User: What is the target, and where does the binder sit?

Advisor: It is a plant peptidyl-tRNA hydrolase, an enzyme that frees tRNA from unfinished peptides. A nanobody covers a helix, an adjoining strand and nearby residues. Every structure and binding outcome here is computed rather than measured.

User: Here are the sequences, numbered sequentially rather than by an antibody scheme.

Target: MPSANSGVDEYEELAKKYEDFKMVLVVRNDLKMGKGKIAAQCSHATLGVYKHLLRRGPSILRRWEYCAQVKVVVKAETEADILALQSQARAVGLPTHITIDAGRTQIAPNSRTVMAIVGPAKLVDDVTGHLKLL

Starting nanobody: QVQLQESGGGLVQAGGSLRLSCAASGYEIEDDVTGWYRQAPGKEREFVAAIFKDGRVFYADSVKGRFTISRDNAKNTVYLQMNSLKPEDTAVYYCAAYDEETATTTYWGQGTQVTVSS

A model of the two together, with the target as the first chain:
Amino acid sequence: MPSANSGVDEYEELAKKYEDFKMVLVVRNDLKMGKGKIAAQCSHATLGVYKHLLRRGPSILRRWEYCAQVKVVVKAETEADILALQSQARAVGLPTHITIDAGRTQIAPNSRTVMAIVGPAKLVDDVTGHLKLL
Amino acid sequence: QVQLQESGGGLVQAGGSLRLSCAASGYEIEDDVTGWYRQAPGKEREFVAAIFKDGRVFYADSVKGRFTISRDNAKNTVYLQMNSLKPEDTAVYYCAAYDEETATTTYWGQGTQVTVSS
Repeated sequence: MPSANSGVDEYEELAKKYEDFKMVLVVRNDLKMGKGKIAAQCSHATLGVYKHLLRRGPSILRRWEYCAQVKVVVKAETEADILALQSQARAVGLPTHITIDAGRTQIAPNSRTVMAIVGPAKLVDDVTGHLKLL
Repeated sequence: QVQLQESGGGLVQAGGSLRLSCAASGYEIEDDVTGWYRQAPGKEREFVAAIFKDGRVFYADSVKGRFTISRDNAKNTVYLQMNSLKPEDTAVYYCAAYDEETATTTYWGQGTQVTVSS
């Protein structure tokens, strides 16, 4: 298990301060992806953050799992919006993962499609709470 | 091992300018996101500016038009030119780096103090 070989939990202070955790999936609405593509891209983003937390953040992974792995799906309208949100999330210590699409269907290759953020609901809302639901 | 070393902070009067430098080692600055963040006493750390792998730059609204982020790949160094400084720009400024695609650790410098007096 990746968490067993780390000995470091990068997010332990967040797990001490907060109990209520969620994931937000920020979808590039401007790409006009179909429902199945959105579902797949969100799944990739979720797995990306999950793998990181297994290794480097088991404390907040357990908090989020205790919160039933709550996910909220919101939309952004440009690539620039996604990158700015990522910078804001990283500033407050939240893990992020952006799915890069290989271009097999519907959209241009190497598109940034979905960003996943996991953290305390309060901090995640500070970063993404202004975004509308998909 | 990734290391980031900030320099260039100090005391300056309002309206003045400073240039911060972030010397990076352990990665190539053109391969990751490098950015500037700041934390004033009693406040959360906030985003200031970032330069992405492809050279695109982003700024917080509070600094747009006054601050310019740039990089010199040959020196593996990222800069923040701060003009028209205001007392509310007073903070510890941190350089940070992370991979923009994958969930990875964010690496932080130790910070440099910028103080803007009236």

In the binder's CDR3, Asp99 only grazes target Gln86 and Arg90. Does aspartate 99 to glycine make a weaker or stronger partner?

Advisor: Much weaker, the prediction suggests, with no reliable placement on the target. Such faint contacts don't explain this; glycine may loosen the loop.

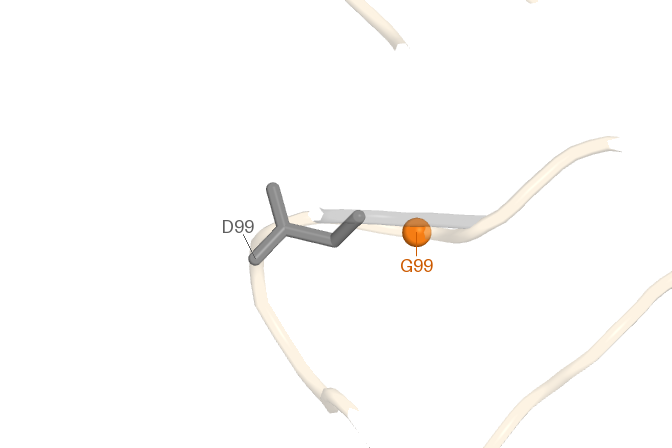
Aspartate 99 to glycine, overlaid on the earlier pose, with old side chains gray, new ones orange and target residues blue, though none is near enough to appear here. Only one of the repeated predictions is pictured each time, with dashes for its possible hydrogen bonds; only those that persist from model to model count as bonds in the text.

User: CDR3's Ala103 nestles against target His52 and His97, and Thr105 hydrogen-bonds to target Glu10. After alanine 103 to arginine and threonine 105 to serine, how well does it bind?

Advisor: Probably far less well, and its position is uncertain. Arginine may be too bulky beside the histidines, though either substitution could be responsible.

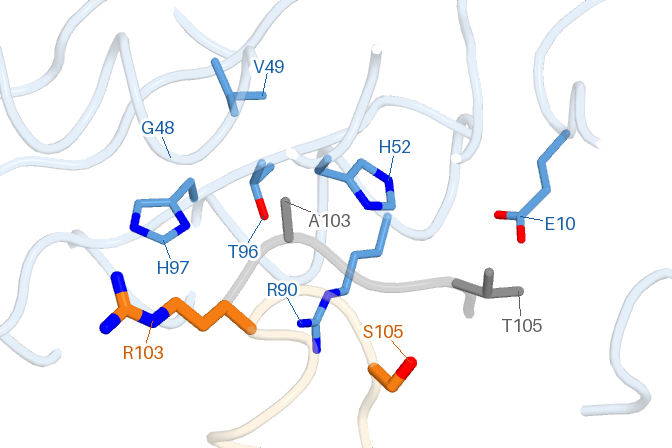
Alanine 103 to arginine and threonine 105 to serine, near target Glu10, His52 and His97.

User: Binder Glu101 pairs backbones with target Ile98 and touches Ile100, while Ala103's backbone hydrogen-bonds to both histidines. How does glutamate 101 to serine with alanine 103 to proline fare?

Advisor: It is predicted to fare worse, without a dependable pose. Proline lacks an amide hydrogen and restricts the backbone, which could disrupt those bonds, but the substitutions aren't separated here.

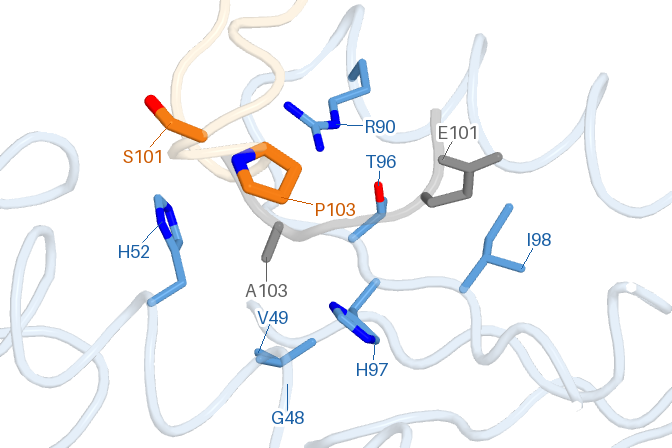
Glutamate 101 to serine and alanine 103 to proline, overlaid on the earlier pose near target His52, His97 and Ile98.

User: CDR3's Tyr98 lies against target Gln86 and Arg90 and hydrogen-bonds to Ser87. Does tyrosine 98 to threonine, with alanine 103 to histidine beside the target's histidines, retain less affinity?

Advisor: Yes, far less is predicted, and no clear pose emerges. Losing the ring, crowding position 103, or both could explain it.

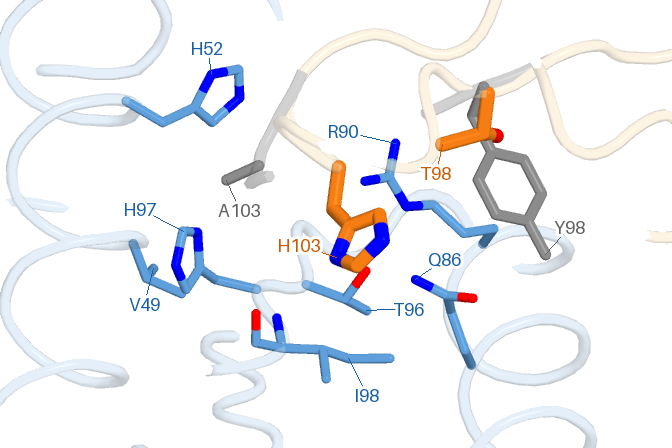
Tyrosine 98 to threonine and alanine 103 to histidine, overlaid on the earlier pose near target His52, Gln86 and Arg90.

User: CDR2's Phe58 rests on target Ala80 and Leu83. Is the phenylalanine 58 to tryptophan variant weaker or stronger?

Advisor: Weaker, by prediction, with its placement unresolved. The larger ring may not fit against the helix.

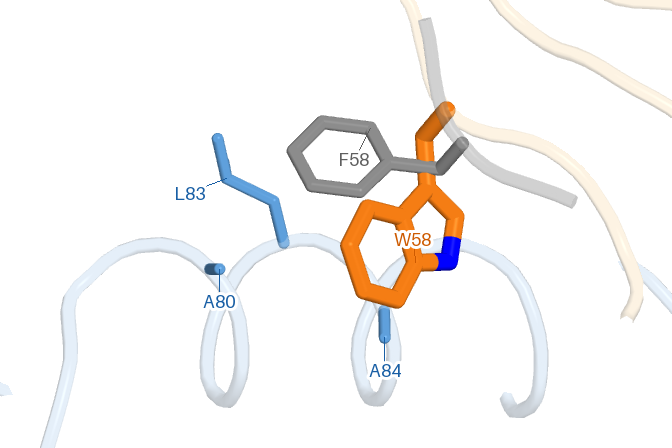
Phenylalanine 58 to tryptophan, near target Ala80, Leu83 and Ala84.

User: After glutamate 101 to serine alone, at the residue meeting target Ile98 and Ile100, how well does it bind?

Advisor: Probably better, and this becomes the working design. Ser101 still touches Ile100, though the backbone pairing disappears. An uncharged side chain may suit that hydrophobic neighbor. This also points to proline as the earlier pair's problem.

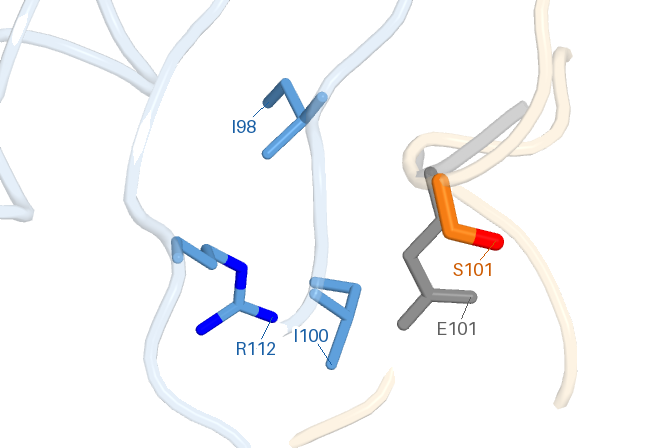
Glutamate 101 to serine, near target Ile98, Ile100 and Arg112.

User: In CDR2, Phe52 touches target Leu83, and Asp54 has no lasting contact. How does phenylalanine 52 to isoleucine with aspartate 54 to arginine fare?

Advisor: Far worse in the prediction, which cannot place it reliably. Arg54 might be repelled by target Arg112, though the isoleucine could also contribute.

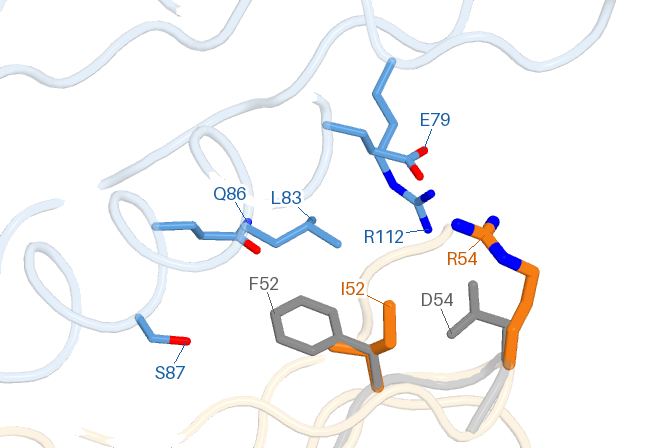
Phenylalanine 52 to isoleucine and aspartate 54 to arginine, overlaid on the earlier pose near target Glu79, Leu83 and Arg112.

User: Does phenylalanine 58 to valine, at the residue on target Ala80 and Leu83, retain less affinity than the working design?

Advisor: No, it is expected to hold more, and is carried forward. Val58 keeps the Leu83 contact. Binder Asp54 gains a salt bridge to target Arg112, and binder Arg56 settles against target Glu79, although hydrogen bonds to target Ser87 and His97 drop out. Considering tryptophan's result, less bulk may let CDR2 sit better.

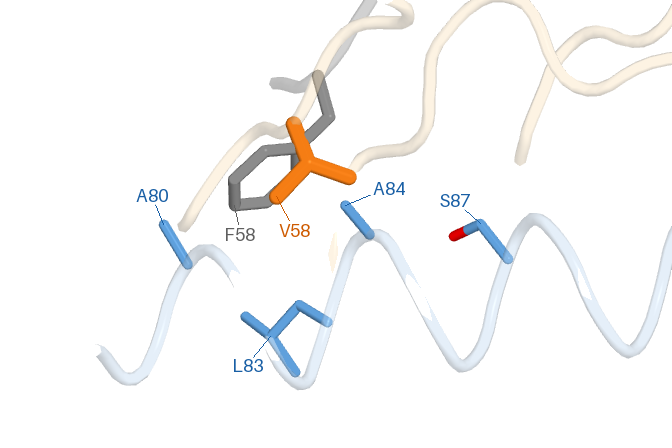
Phenylalanine 58 to valine, near target Ala80, Leu83 and Ala84.

User: Binder Tyr98 lies against target Gln86 and Arg90, and Ser101's backbone now hydrogen-bonds to target His97. Is tyrosine 98 to glutamine with serine 101 to lysine weaker or stronger?

Advisor: Much weaker, as modelled, with no trustworthy pose. Again the ring is gone, but lysine near the target's isoleucines could also hurt.

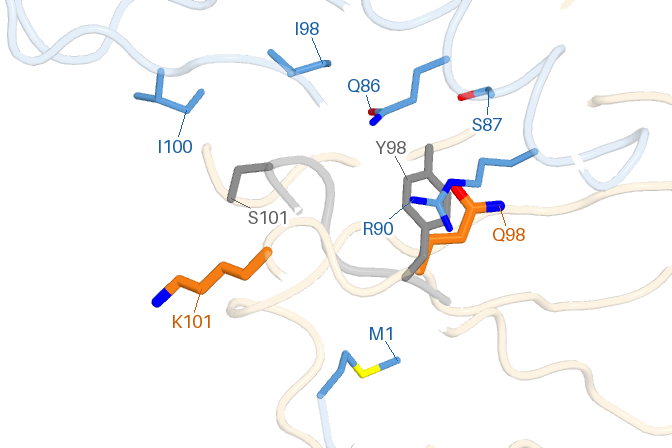
Tyrosine 98 to glutamine and serine 101 to lysine, overlaid on the earlier pose near target Gln86, Arg90, Ile98 and Ile100.

User: Binder Ala103 touches target Val49 and His52, and its backbone hydrogen-bonds to His52 and Thr96. After alanine 103 to threonine, how well does it bind?

Advisor: Probably less well. Thr103 touches all three plus His97, and hydrogen-bonds to Thr96 and His97, but loses the His52 bond. The extra contacts may reflect crowding of a spot suited to alanine.

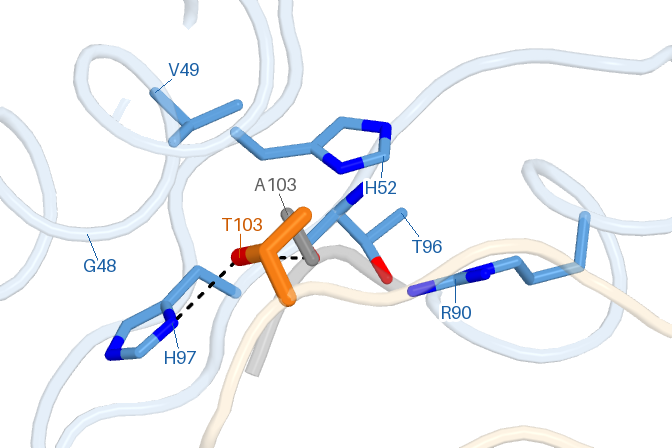
Alanine 103 to threonine, near target Val49, His52, Thr96 and His97.

User: Binder Ser101 has that backbone bond to target His97. How does serine 101 to valine fare?

Advisor: About equally, by prediction, so serine stays. Val101 pairs backbones with target Ile98 and touches Ile100, while the Asp54 salt bridge disappears among other shifts. Either small, uncharged residue seems acceptable.

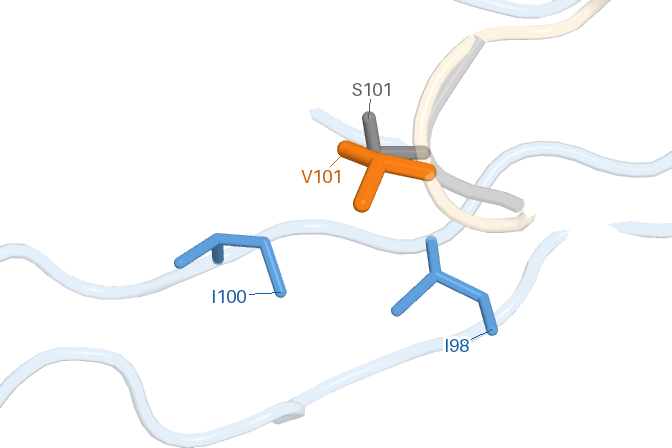
Serine 101 to valine, near target Ile98 and Ile100.

User: Binder Phe52 leans on target Leu83. Does phenylalanine 52 to valine retain less affinity?

Advisor: No, predicted affinity is about the same, and phenylalanine stays. Val52 still reaches Leu83, and CDR3 regains some hydrogen bonds. The ring seems dispensable, which casts suspicion on Arg54 in the earlier pair.

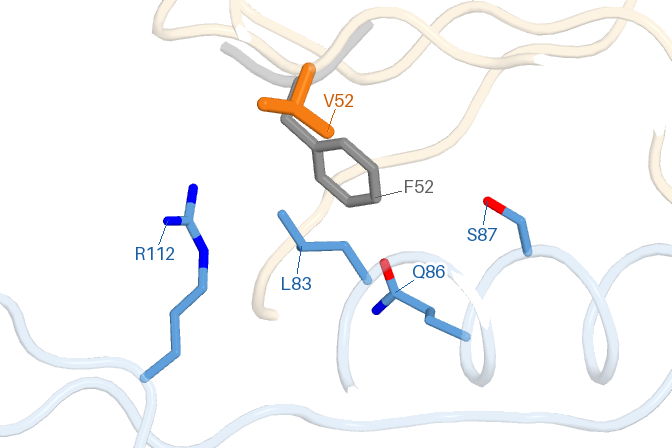
Phenylalanine 52 to valine, near target Leu83, Gln86 and Ser87.

User: CDR3's Thr102 and Thr104 both hydrogen-bond to target Arg90 through their backbones. Is threonine 102 to glutamate with threonine 104 to isoleucine weaker or stronger?

Advisor: Weaker, the modelling suggests. Both bonds survive and binder Tyr98 regains its bond to target Ser87, so the contacts don't explain the decline.

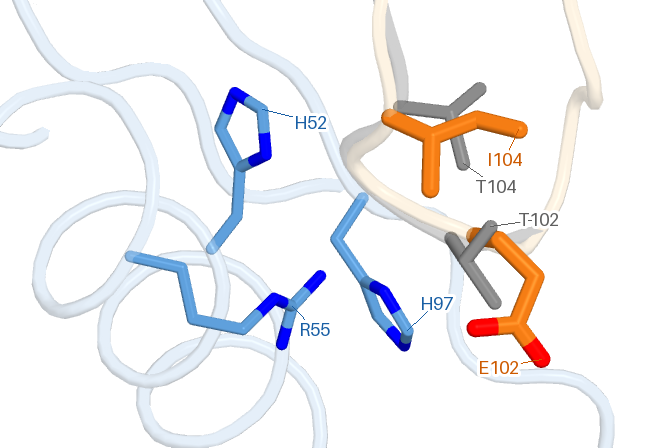
Threonine 102 to glutamate and threonine 104 to isoleucine, near target His52, Arg55 and His97.

User: Binder Asp99 just brushes target Arg90. After aspartate 99 to glutamate, how well does it bind?

Advisor: Probably about as well, so aspartate stays. Glu99 is equally peripheral. Unlike glycine, it may preserve the loop's shape.

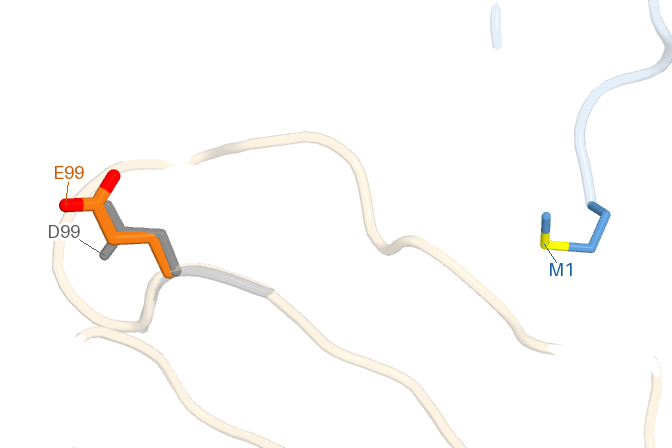
Aspartate 99 to glutamate, near target Met1.

User: CDR1's Thr34 has no consistent contact. CDR2's Arg56 touches target Glu79 and Leu83, forming a salt bridge with Glu79 but lying near the positive Arg112. How does threonine 34 to asparagine with arginine 56 to isoleucine fare?

Advisor: It is predicted to fare better, and both substitutions join the working design. Asn34 has no regular partner either. Ile56 still touches Glu79 and Leu83, and binder Val58 reaches target Ala80. Relieving repulsion may outweigh losing the salt bridge, but neither substitution can be credited alone.

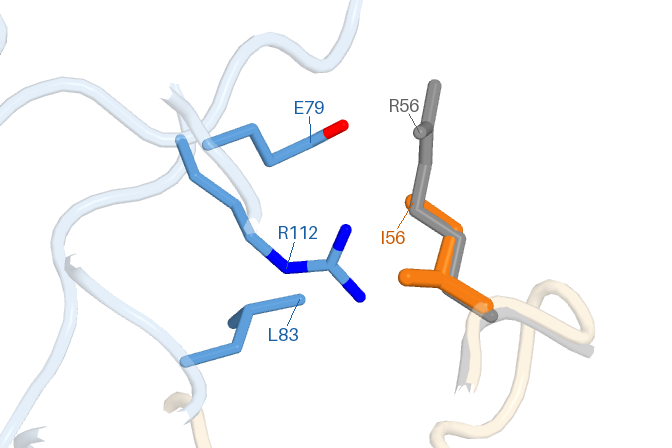
Arginine 56 to isoleucine, near target Glu79, Leu83 and Arg112.

User: CDR2's Ala50 scarcely reaches target Ser87. Does alanine 50 to phenylalanine retain less affinity?

Advisor: Yes, it is expected to retain less. Phe50 presses against Ser87 and new contacts appear at the target's N-terminus, but binder Glu100 loses its backbone pairing with target Ile98. The ring may nudge the nanobody out of position.

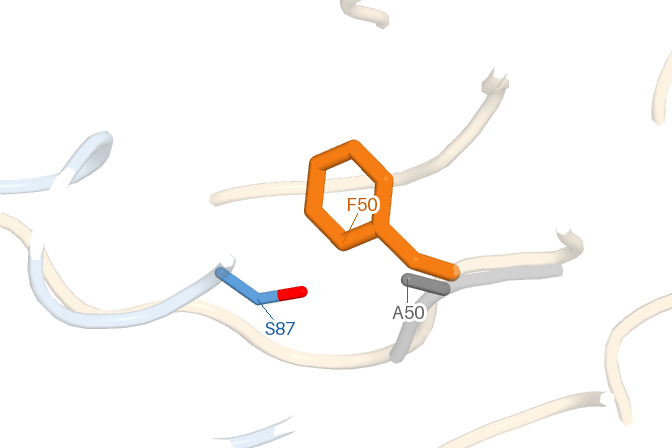
Alanine 50 to phenylalanine, near target Ser87.

User: Binder Tyr98 still lies against target Gln86 and Arg90. Is tyrosine 98 to phenylalanine weaker or stronger?

Advisor: Neither, by prediction, so tyrosine stays. Phe98 keeps both contacts, and the binder's framework Tyr37 picks up target Ser87. The hydroxyl appears unnecessary.

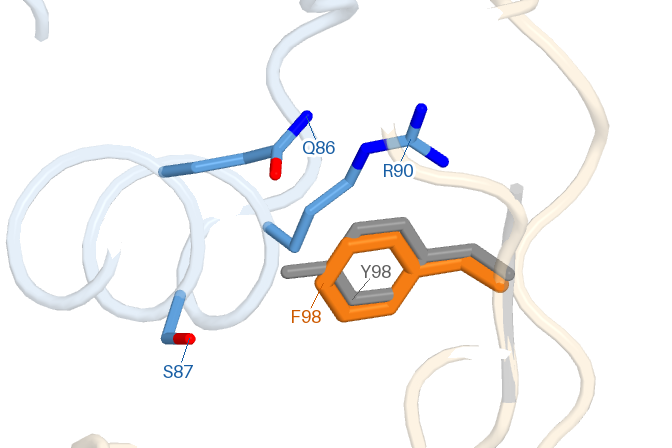
Tyrosine 98 to phenylalanine, near target Gln86, Ser87 and Arg90.

User: CDR3's Thr106 hydrogen-bonds to target Arg90. After threonine 106 to arginine, how well does it bind?

Advisor: Probably less well. Arg106 puts a positive charge beside Arg90, and binder Glu100, Thr104 and Thr105 lose hydrogen bonds to target Ile98, Arg90 and Glu10, respectively. Repulsion plausibly unsettles the loop.

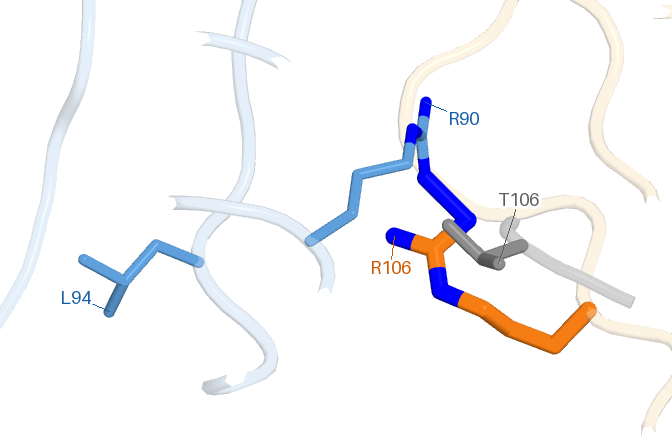
Threonine 106 to arginine, near target Arg90 and Leu94.

User: Which design is best overall?

Advisor: The one combining threonine 34 to asparagine, arginine 56 to isoleucine, phenylalanine 58 to valine and glutamate 101 to serine. It is predicted to bind far better than the start, with a confidently modelled interface.

Its sequence: QVQLQESGGGLVQAGGSLRLSCAASGYEIEDDVNGWYRQAPGKEREFVAAIFKDGIVVYADSVKGRFTISRDNAKNTVYLQMNSLKPEDTAVYYCAAYDESTATTTYWGQGTQVTVSS

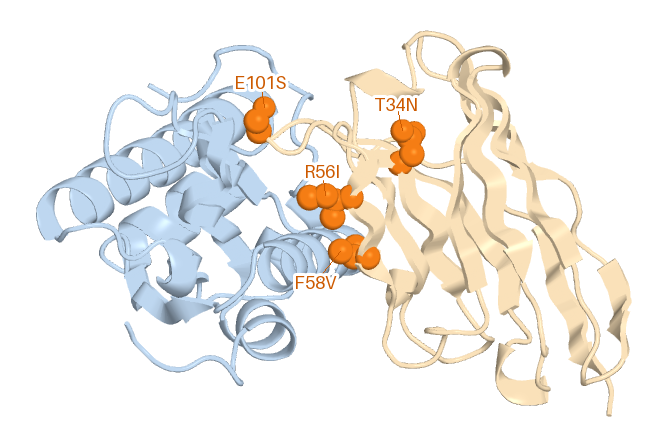
The final complex, with the target pale blue, the binder pale orange and the substituted side chains as orange spheres.

User: What does this target want from a binder?

Advisor: The predictions favor modest hydrophobic side chains along the target helix around Ala80, Leu83 and Ala84: valine at binder position 58, phenylalanine or valine at 52, and possibly isoleucine at 56. Framework Tyr37, Arg45 and Phe47 cover the helix onward to target Ala91, though they go untested.

In CDR3, they favor an aromatic ring at 98 against target Gln86 and Arg90, an acidic residue over glycine at 99, serine or valine at 101, and alanine at 103 against target His52. The best design also keeps binder Asp54 and Glu100 paired with target Arg112, backbone bonds to the target strand, and threonines 104 to 106 bonded to target Arg90 and Glu10.

They disfavor added bulk at binder positions 50, 58 and 103, and positive charge beside target Arg90 and, less certainly, Arg112. Extra contacts alone do not promise better predicted binding.